The target was a CENP-V/GFA domain-containing protein from Gammaproteobacteria. Its binding site spread across several strands, an early loop and the edge of a helix, mixing aromatic side chains with charged ones.

Target sequence: MKGQCHCGNVKLEIPEVTETGTSCNCSVCSRYGAIWGYFTKADVTLTIGDGGLSSYCYGDKSISFNFCKVCGGLTHYSSTTHGAGERLAVNYRMFGPDVLEQIRIRHFDGAATWKYLD

Starting binder, a 126-residue nanobody: QVQLVESGGGLVQAGDSLRLSCAASGRSFHVYDMGWFRQALGKEREFVAVISFNGGSTYYTDSVKGRFTISRDNAKNTVYLQMNSLKPEDTAVYYCARLADPFFTRLTDPSDADYWGQGTQVTVSS

Folding the sequences together gives this model.
């Protein structure tokens, strides 16, 4: 299963679509409208073109949000800490509407309670 | 379709041991944290133990620390709960849960489960 940012500079390949995805209402995630799917770094083939990535760390800086440096697409986030960095979340927005129809979107209250609301 | 099936519950005496198993179906078991929760008669479902997707970390509610051990076998898509030195207070229905793990943080709330098992009864008589 393949996805990419709009310009194609950042490409992602996952082994299969997950049963659920996460919509978080925190200040970063809500501004981008991201739908997160959780994987290991070993599961995801990440290809970064000549345009490169831009990264943004917010709050306690445990998470690095990654953007295509050319088109600004929020493609994935990763852990910033050593040893905990086995995990990677892809933004399912990069895989298109047909992929999004296959997942049950769960709503996470990252802004206040730090709990799923559903 | 994801299914979680618990087994290993039963009636035991205080001080005995039990081992619970949870067999999981569905996609990509190895990417999910797994947990055990329990619900005593007339009480809300409560956190017991969680194990990270790769087995690298575990976390327990205070009342079971040192007595219960959670483990997993990703090759068999199975999570286990070894319960030693059982007490009457441990009497409950025990539920296996597959946990969503946003931002790679450990979550211990019942709302964090994507899927639940049907539960297995553990009864500890004095």
């Amino acid at each position: 299963m393949k996805g990419q940012c709009h310009c194609g500079n950042v490409k992602l390949e996952i082994p299969e679509v997950t049963e659920t995805g996460t919509s978080c209402n925190c200040s970063v995630c809500s501004r981008y409208g991201a739908i997160w799917g959780y994987f290991t770094k070993a599961d995801v083939t990440l290809t970064i073109g000549d345009g490169g990535l831009s990264s943004y760390c917010y709050g306690d800086k445990s998470i690095s949000f990654n953007f295509c440096k050319v088109c600004g697409g929020l493609t994935h986030y990763s852990s910033t800490t050593h040893g905990a960095g086995e995990r990677l979340a892809v933004n399912y927005r990069m895989f298109g509407p047909d992929v999004l129809e296959q997942i049950r979107i769960r709503h996470f209250d990252g802004a206040a309670t730090w709990k799923y609301l559903d | 379709q994801v299914q979680l099936v618990e087994s290993g519950g039963g009636l035991v005496q205080a001080g005995d041991s039990l081992r619970l198993s949870c067999a999981a179906s569905g996609r990509s078991f190895h990417v999910y944290d797994m947990g055990w929760f329990r619900q005593a008669l007339g009480k809300e479902r409560e956190f017991v133990a969680v194990i990270s997707f790769n087995g690298g970390s575990t976390y327990y509610t205070d009342s079971v620390k040192g007595r219960f051990t959670i483990s997993r076998d990703n090759a068999k898509n199975t999570v286990y709960l070894q319960m030693n030195s059982l007490k009457p207070e441990d009497t409950a229905v025990y539920y296996c849960a597959r946990l969503a793990d946003p931002f790679f943080t450990r979550l211990t709330d019942p709302s964090d489960a994507d899927y639940w098992g049907q539960g297995t009864q553990v009864t500890v008589s004095s």

Residues are numbered sequentially along each chain, not by an antibody scheme. Every structure and every effect on binding described here came from computation, not experiment. Each mutant changed only the nanobody and was compared with the running best, initially the starting design.

The first mutant, F104→N/S111→N/D112→W, altered CDR3. F104 had rested against target I63, Y77, S78, S79, R87 and L88. S111 had touched target Y116 and made a backbone hydrogen bond to target R106, while D112 only grazed that region. The prediction was that binding went up, and this became the running best. N104 hydrogen-bonded to target S79 and H82, and N111 added a bond to the backbone of target Y116. W112 lay against target F108, W114 and Y116. A large ring plausibly suited that aromatic patch better than a carboxylate, although the gain could not be assigned to one substitution.

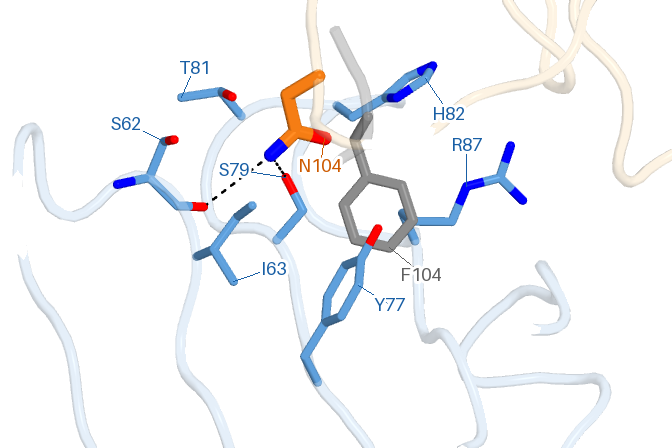
F104→N near target I63, Y77, S79 and H82, with the old side chain gray, the new one orange and target residues blue. In every panel, a dashed line is a polar contact in that particular model; only those that persist from model to model count as bonds in the text.

D33→E/R98→N/D114→S changed three charged residues. D33 in CDR1 had hydrogen-bonded to target H82. In CDR3, R98 had formed a salt bridge with target E19, and D114 had engaged target T20, R104 and R106. When placed in the running best, these substitutions shifted predicted binding sharply for the worse. No reliable pose emerged, so new contacts could not be read. Removing two charges that faced oppositely charged parts of the target was a likely cause.

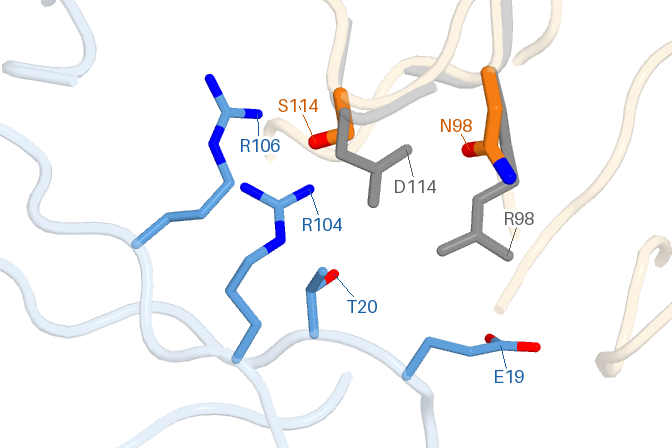
D114→S and R98→N overlaid on the earlier pose, with target E19, T20, R104 and R106.

D101→F/P102→A/N111→H stayed within CDR3. D101 had bonded to target Y38 and H82 and paired with target R87. P102 had lain against target F108 and Y116, its backbone bonding to target Y38 and Y77, and N111 had held target R106 and Y116. The substitutions greatly reduced predicted affinity and left the pose uncertain. Added bulk at 101 or loss of the rigid proline may have disturbed the loop.

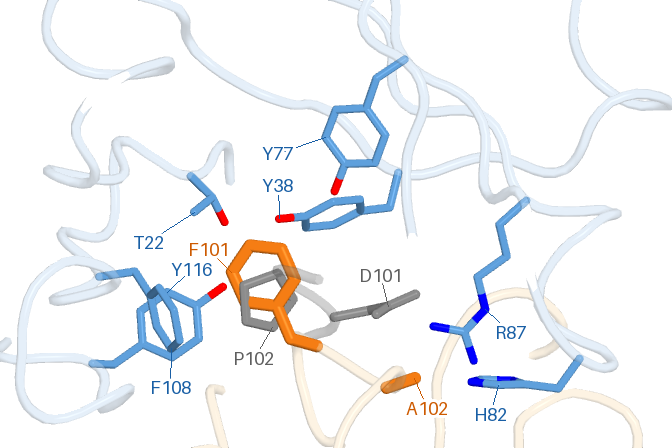
D101→F and P102→A among target Y38, Y77, H82, R87 and Y116.

Y32→L replaced a CDR1 tyrosine that had hydrogen-bonded to target E19. The computed verdict was that binding fell steeply, with no dependable placement of the nanobody. Leucine lacks both the hydroxyl and the flat ring, so the loss could have reflected support for the binder's loops as much as that one bond.

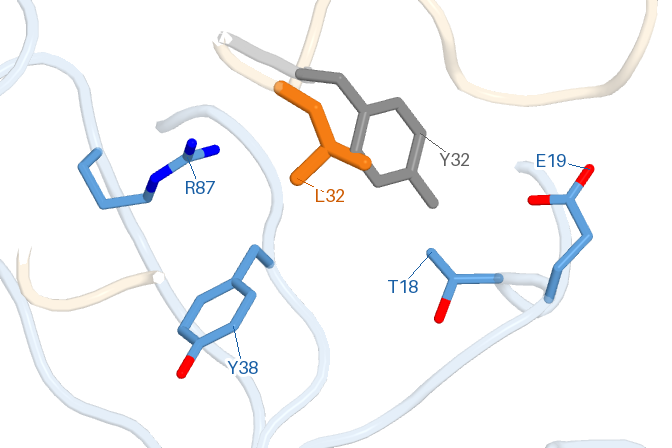
Y32→L superimposed on the earlier pose, beside target T18, E19, Y38 and R87.

Y32→P/A113→F paired another change to that tyrosine with one in CDR3, where the backbone of A113 had bonded to target R106. In the running best, the pair moved modelled binding in a strongly unfavorable direction, and no convincing complex formed. Losing the tyrosine may have been enough, so this said little about phenylalanine at 113.

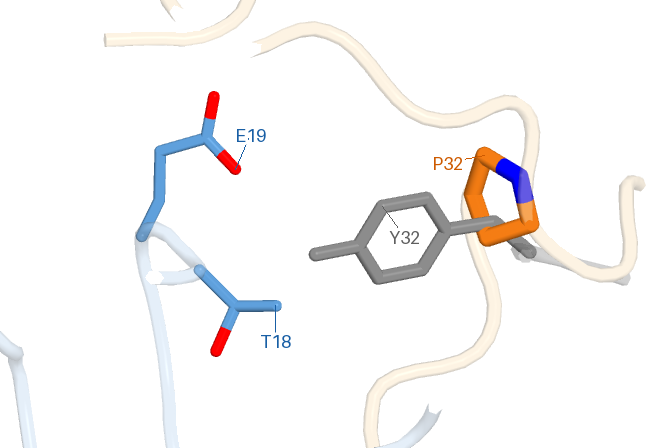
Y32→P set onto the earlier pose, near target T18 and E19.

S28→H/Y32→N/W112→L touched both loops. S28 had hydrogen-bonded to target E16, Y32 to target E19, and W112 had covered target F108, W114 and Y116. These substitutions cut expected affinity severely, leaving no trustworthy pose. Two aromatic rings disappeared together, and either loss could have contributed.

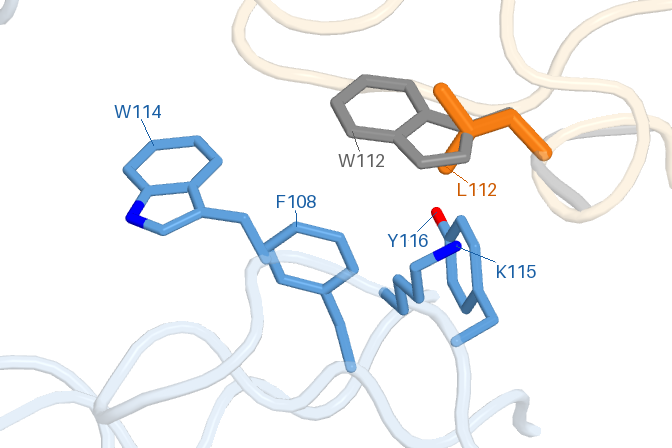
W112→L overlaid on the earlier pose, facing target F108, W114, K115 and Y116.

In R27→K/F103→Y/D109→P, the original CDR1 arginine had run along target E16, V17 and E19. In CDR3, F103 had nestled among target C24, C29, I63, F108 and W114, and D109 had formed a salt bridge with target K115. Binding was predicted to be far down, and the docking was unresolved. A hydroxyl in largely nonpolar surroundings, or a proline displacing a salt bridge, might have been responsible.

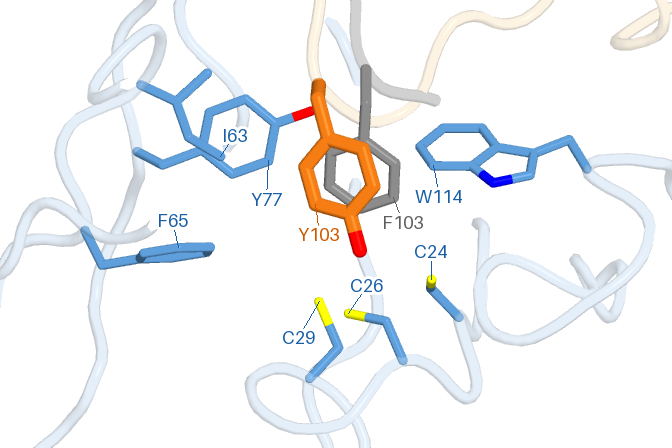
F103→Y amid target C24, C29, I63, Y77 and W114.

P102→I changed only the CDR3 proline that had contacted target Y38, Y77, F108 and Y116. Placed in the running best, it shifted computed binding heavily downward and yielded no credible pose. Since isoleucine is also nonpolar, the position probably needed the proline's compact shape or its restraint on the backbone.

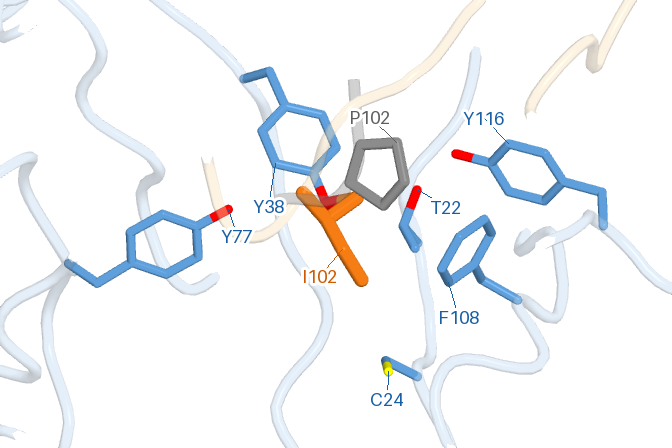
P102→I with target Y38, Y77, F108 and Y116.

F53→L/R98→L/D101→Y brought in CDR2, where F53 had leaned on target T40, H82, G83, E86 and R87. R98 and D101 had paired with target E19 and R87, respectively. The substitutions lowered predicted affinity by a wide margin, without a settled pose. Loss of the arginine, a smaller surface at 53 and crowding at 101 were all possible reasons.

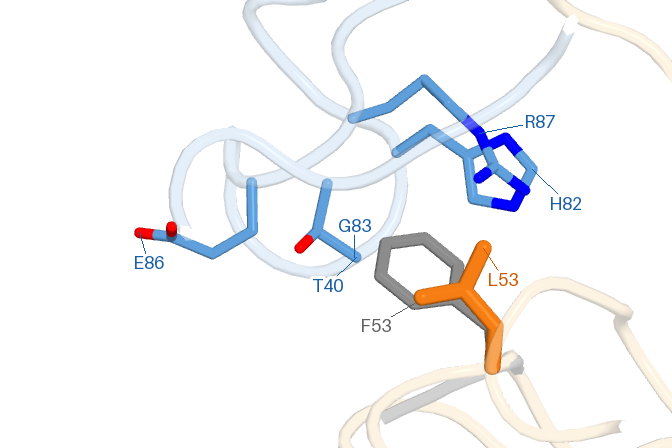
F53→L laid onto the earlier pose, next to target T40, H82, E86 and R87.

N104→E put a charge on the CDR3 position that had hydrogen-bonded to target S79 and H82. The computed call was that binding stayed about flat, so N104 was retained. The glutamate kept a bond to target S79, added one to target T81 and still touched target H82. This polar edge apparently accepted either side chain.

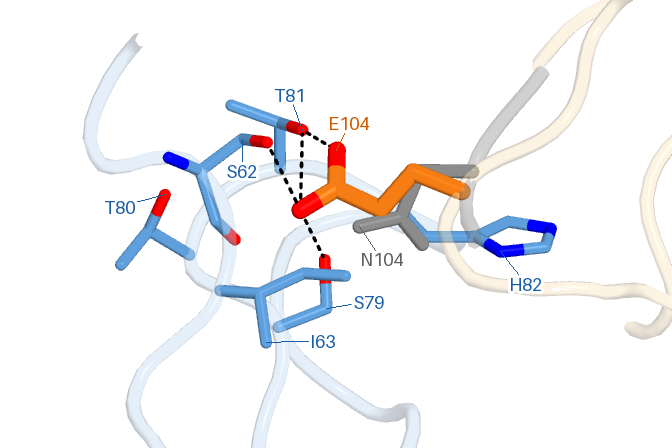
N104→E alongside target S79, T81 and H82.

R98→Q altered only the CDR3 arginine paired with target E19. Introduced into the running best, it made modelled binding much weaker, and the nanobody found no secure position. Glutamine can hydrogen-bond but is shorter and neutral, suggesting that a long, positive side chain mattered here. This could also have accounted for both earlier mutants that replaced R98.

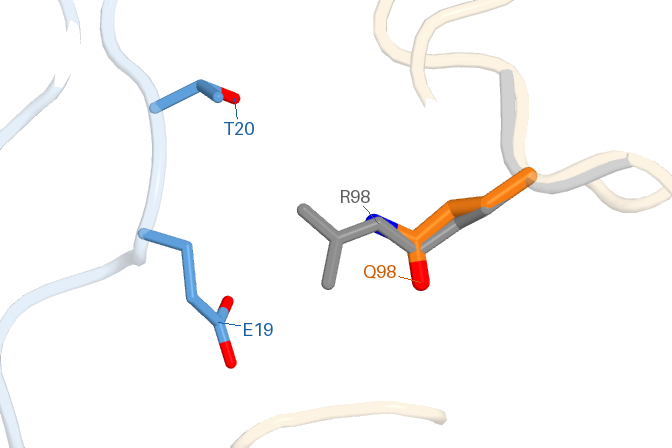
R98→Q superimposed on the earlier pose, opposite target E19 and T20.

D101→G removed the side chain of the CDR3 residue that had engaged target Y38, H82 and R87. The substitution enhanced predicted affinity and was carried forward. The glycine itself only brushed target Y38 and Y116, but binder P102 gained contact with target W114, and binder F103 with target Y38 and S79. Extra room or flexibility may have let the loop settle, consistent with the poor showing of mutants carrying bulky residues here. The bond between binder Y32 and target E19 also vanished, so it alone was unlikely to explain that tyrosine's importance.

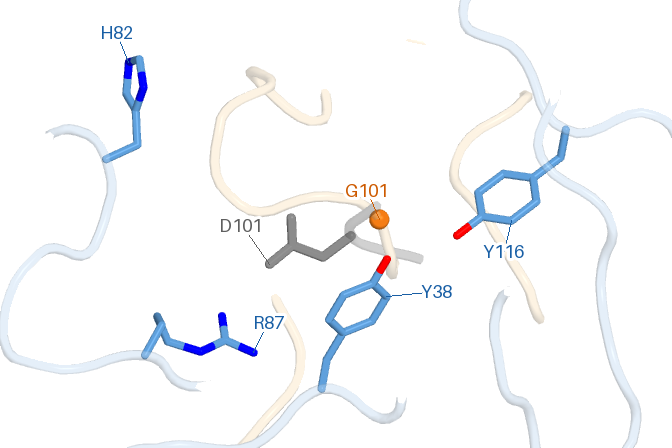
D101→G near target Y38, H82, R87 and Y116.

R27→M/G101→R/D114→N was built on this new running best. R27 had lain along target E16, V17 and E19, G101 had made little contact, and D114 had met target T20, R104 and R106. The prediction was a steep drop in binding, with no reliable pose. Refilling position 101 with a large residue, or neutralizing D114 beside two target arginines, could have been costly.

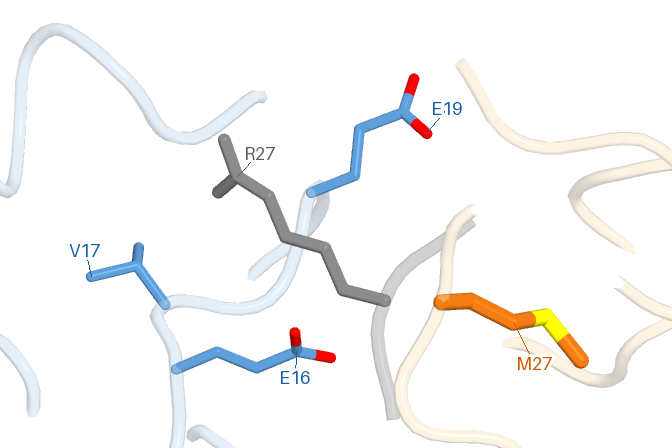
R27→M beside target E16, V17 and E19.

V31→Y/T108→V combined a CDR1 residue that had touched target F39 and bonded through its backbone to target R87 with a CDR3 residue lacking any persistent target contact. Added to the running best, the pair shifted predicted binding favorably and was kept. Y31 preserved the valine's contacts and also reached target E16 and D43, while V108 still made no lasting contact. Binder D33 gained a salt bridge with target R87, and binder R27 gave up most of its contacts. The tyrosine's greater reach was the more visible explanation, but neither substitution was tried alone.

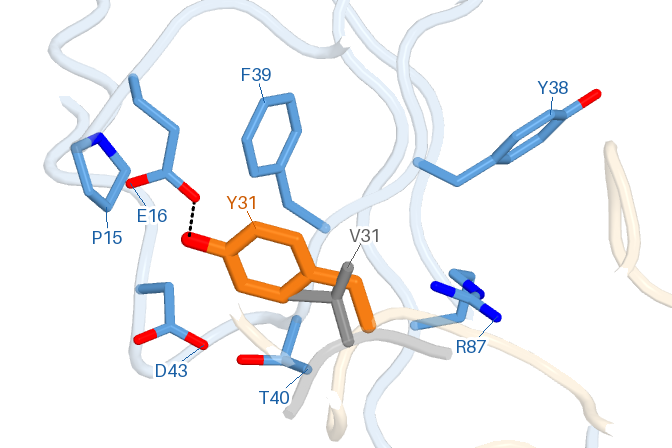
V31→Y among target E16, F39, D43 and R87.

R27→T/F53→K/P102→G changed one residue in each CDR. By then R27 only skimmed target E16, F53 rested on target T40, E86 and R87, and P102 on target Y38. The substitutions reduced expected affinity drastically, and no well-defined complex was obtained. A lysine near target R87 or a floppy glycine in place of the proline might have explained it.

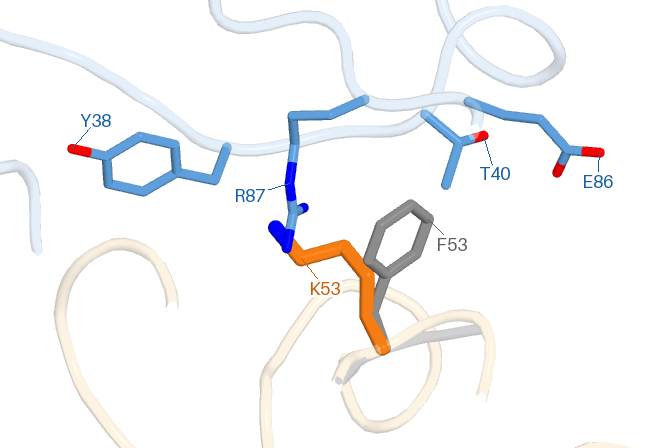
F53→K overlaid on the earlier pose, with target Y38, T40, E86 and R87.

The best design overall therefore carried V31→Y/D101→G/F104→N/T108→V/S111→N/D112→W. Its modelled interface was confident, and its predicted binding was far better than that of the start.

Final sequence: QVQLVESGGGLVQAGDSLRLSCAASGRSFHYYDMGWFRQALGKEREFVAVISFNGGSTYYTDSVKGRFTISRDNAKNTVYLQMNSLKPEDTAVYYCARLAGPFNTRLVDPNWADYWGQGTQVTVSS

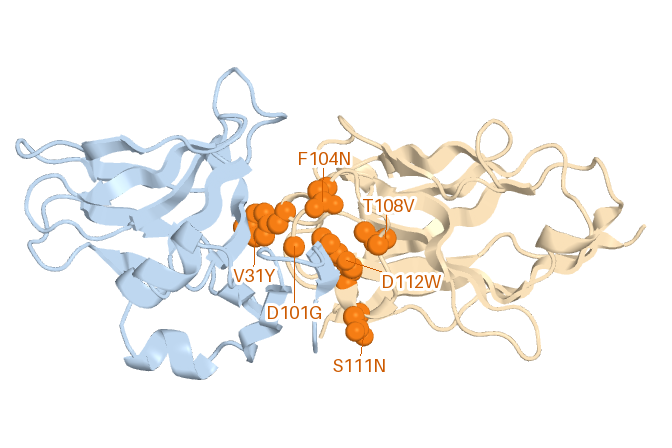
The whole final complex, with the target pale blue, the binder pale orange and side chains differing from the start as orange spheres.

The predictions favored a binder that matched this target's charges and covered its aromatic surfaces. Binder R98 faced target E19, while binder D33, D109 and D114 paired with target R87, K115 and R104/R106, respectively. Binder W112 covered target F108 and Y116, with N111 hydrogen-bonding alongside. Binder Y31 and H30 met the region around target D43, and binder F53 lay over target T40, E86 and R87. Position 104 accepted either of two polar side chains, although in the final model N104 had moved against target W114 and binder F103 no longer showed a steady contact.

The firmest preferences, each isolated by a single substitution, were tyrosine at binder position 32, arginine at 98, glycine over aspartate at 101 and proline at 102. The predictions argued against replacing Y32, R98 or P102 and, less certainly because those changes came in groups, against bulk at 101 or loss of the charge at 114.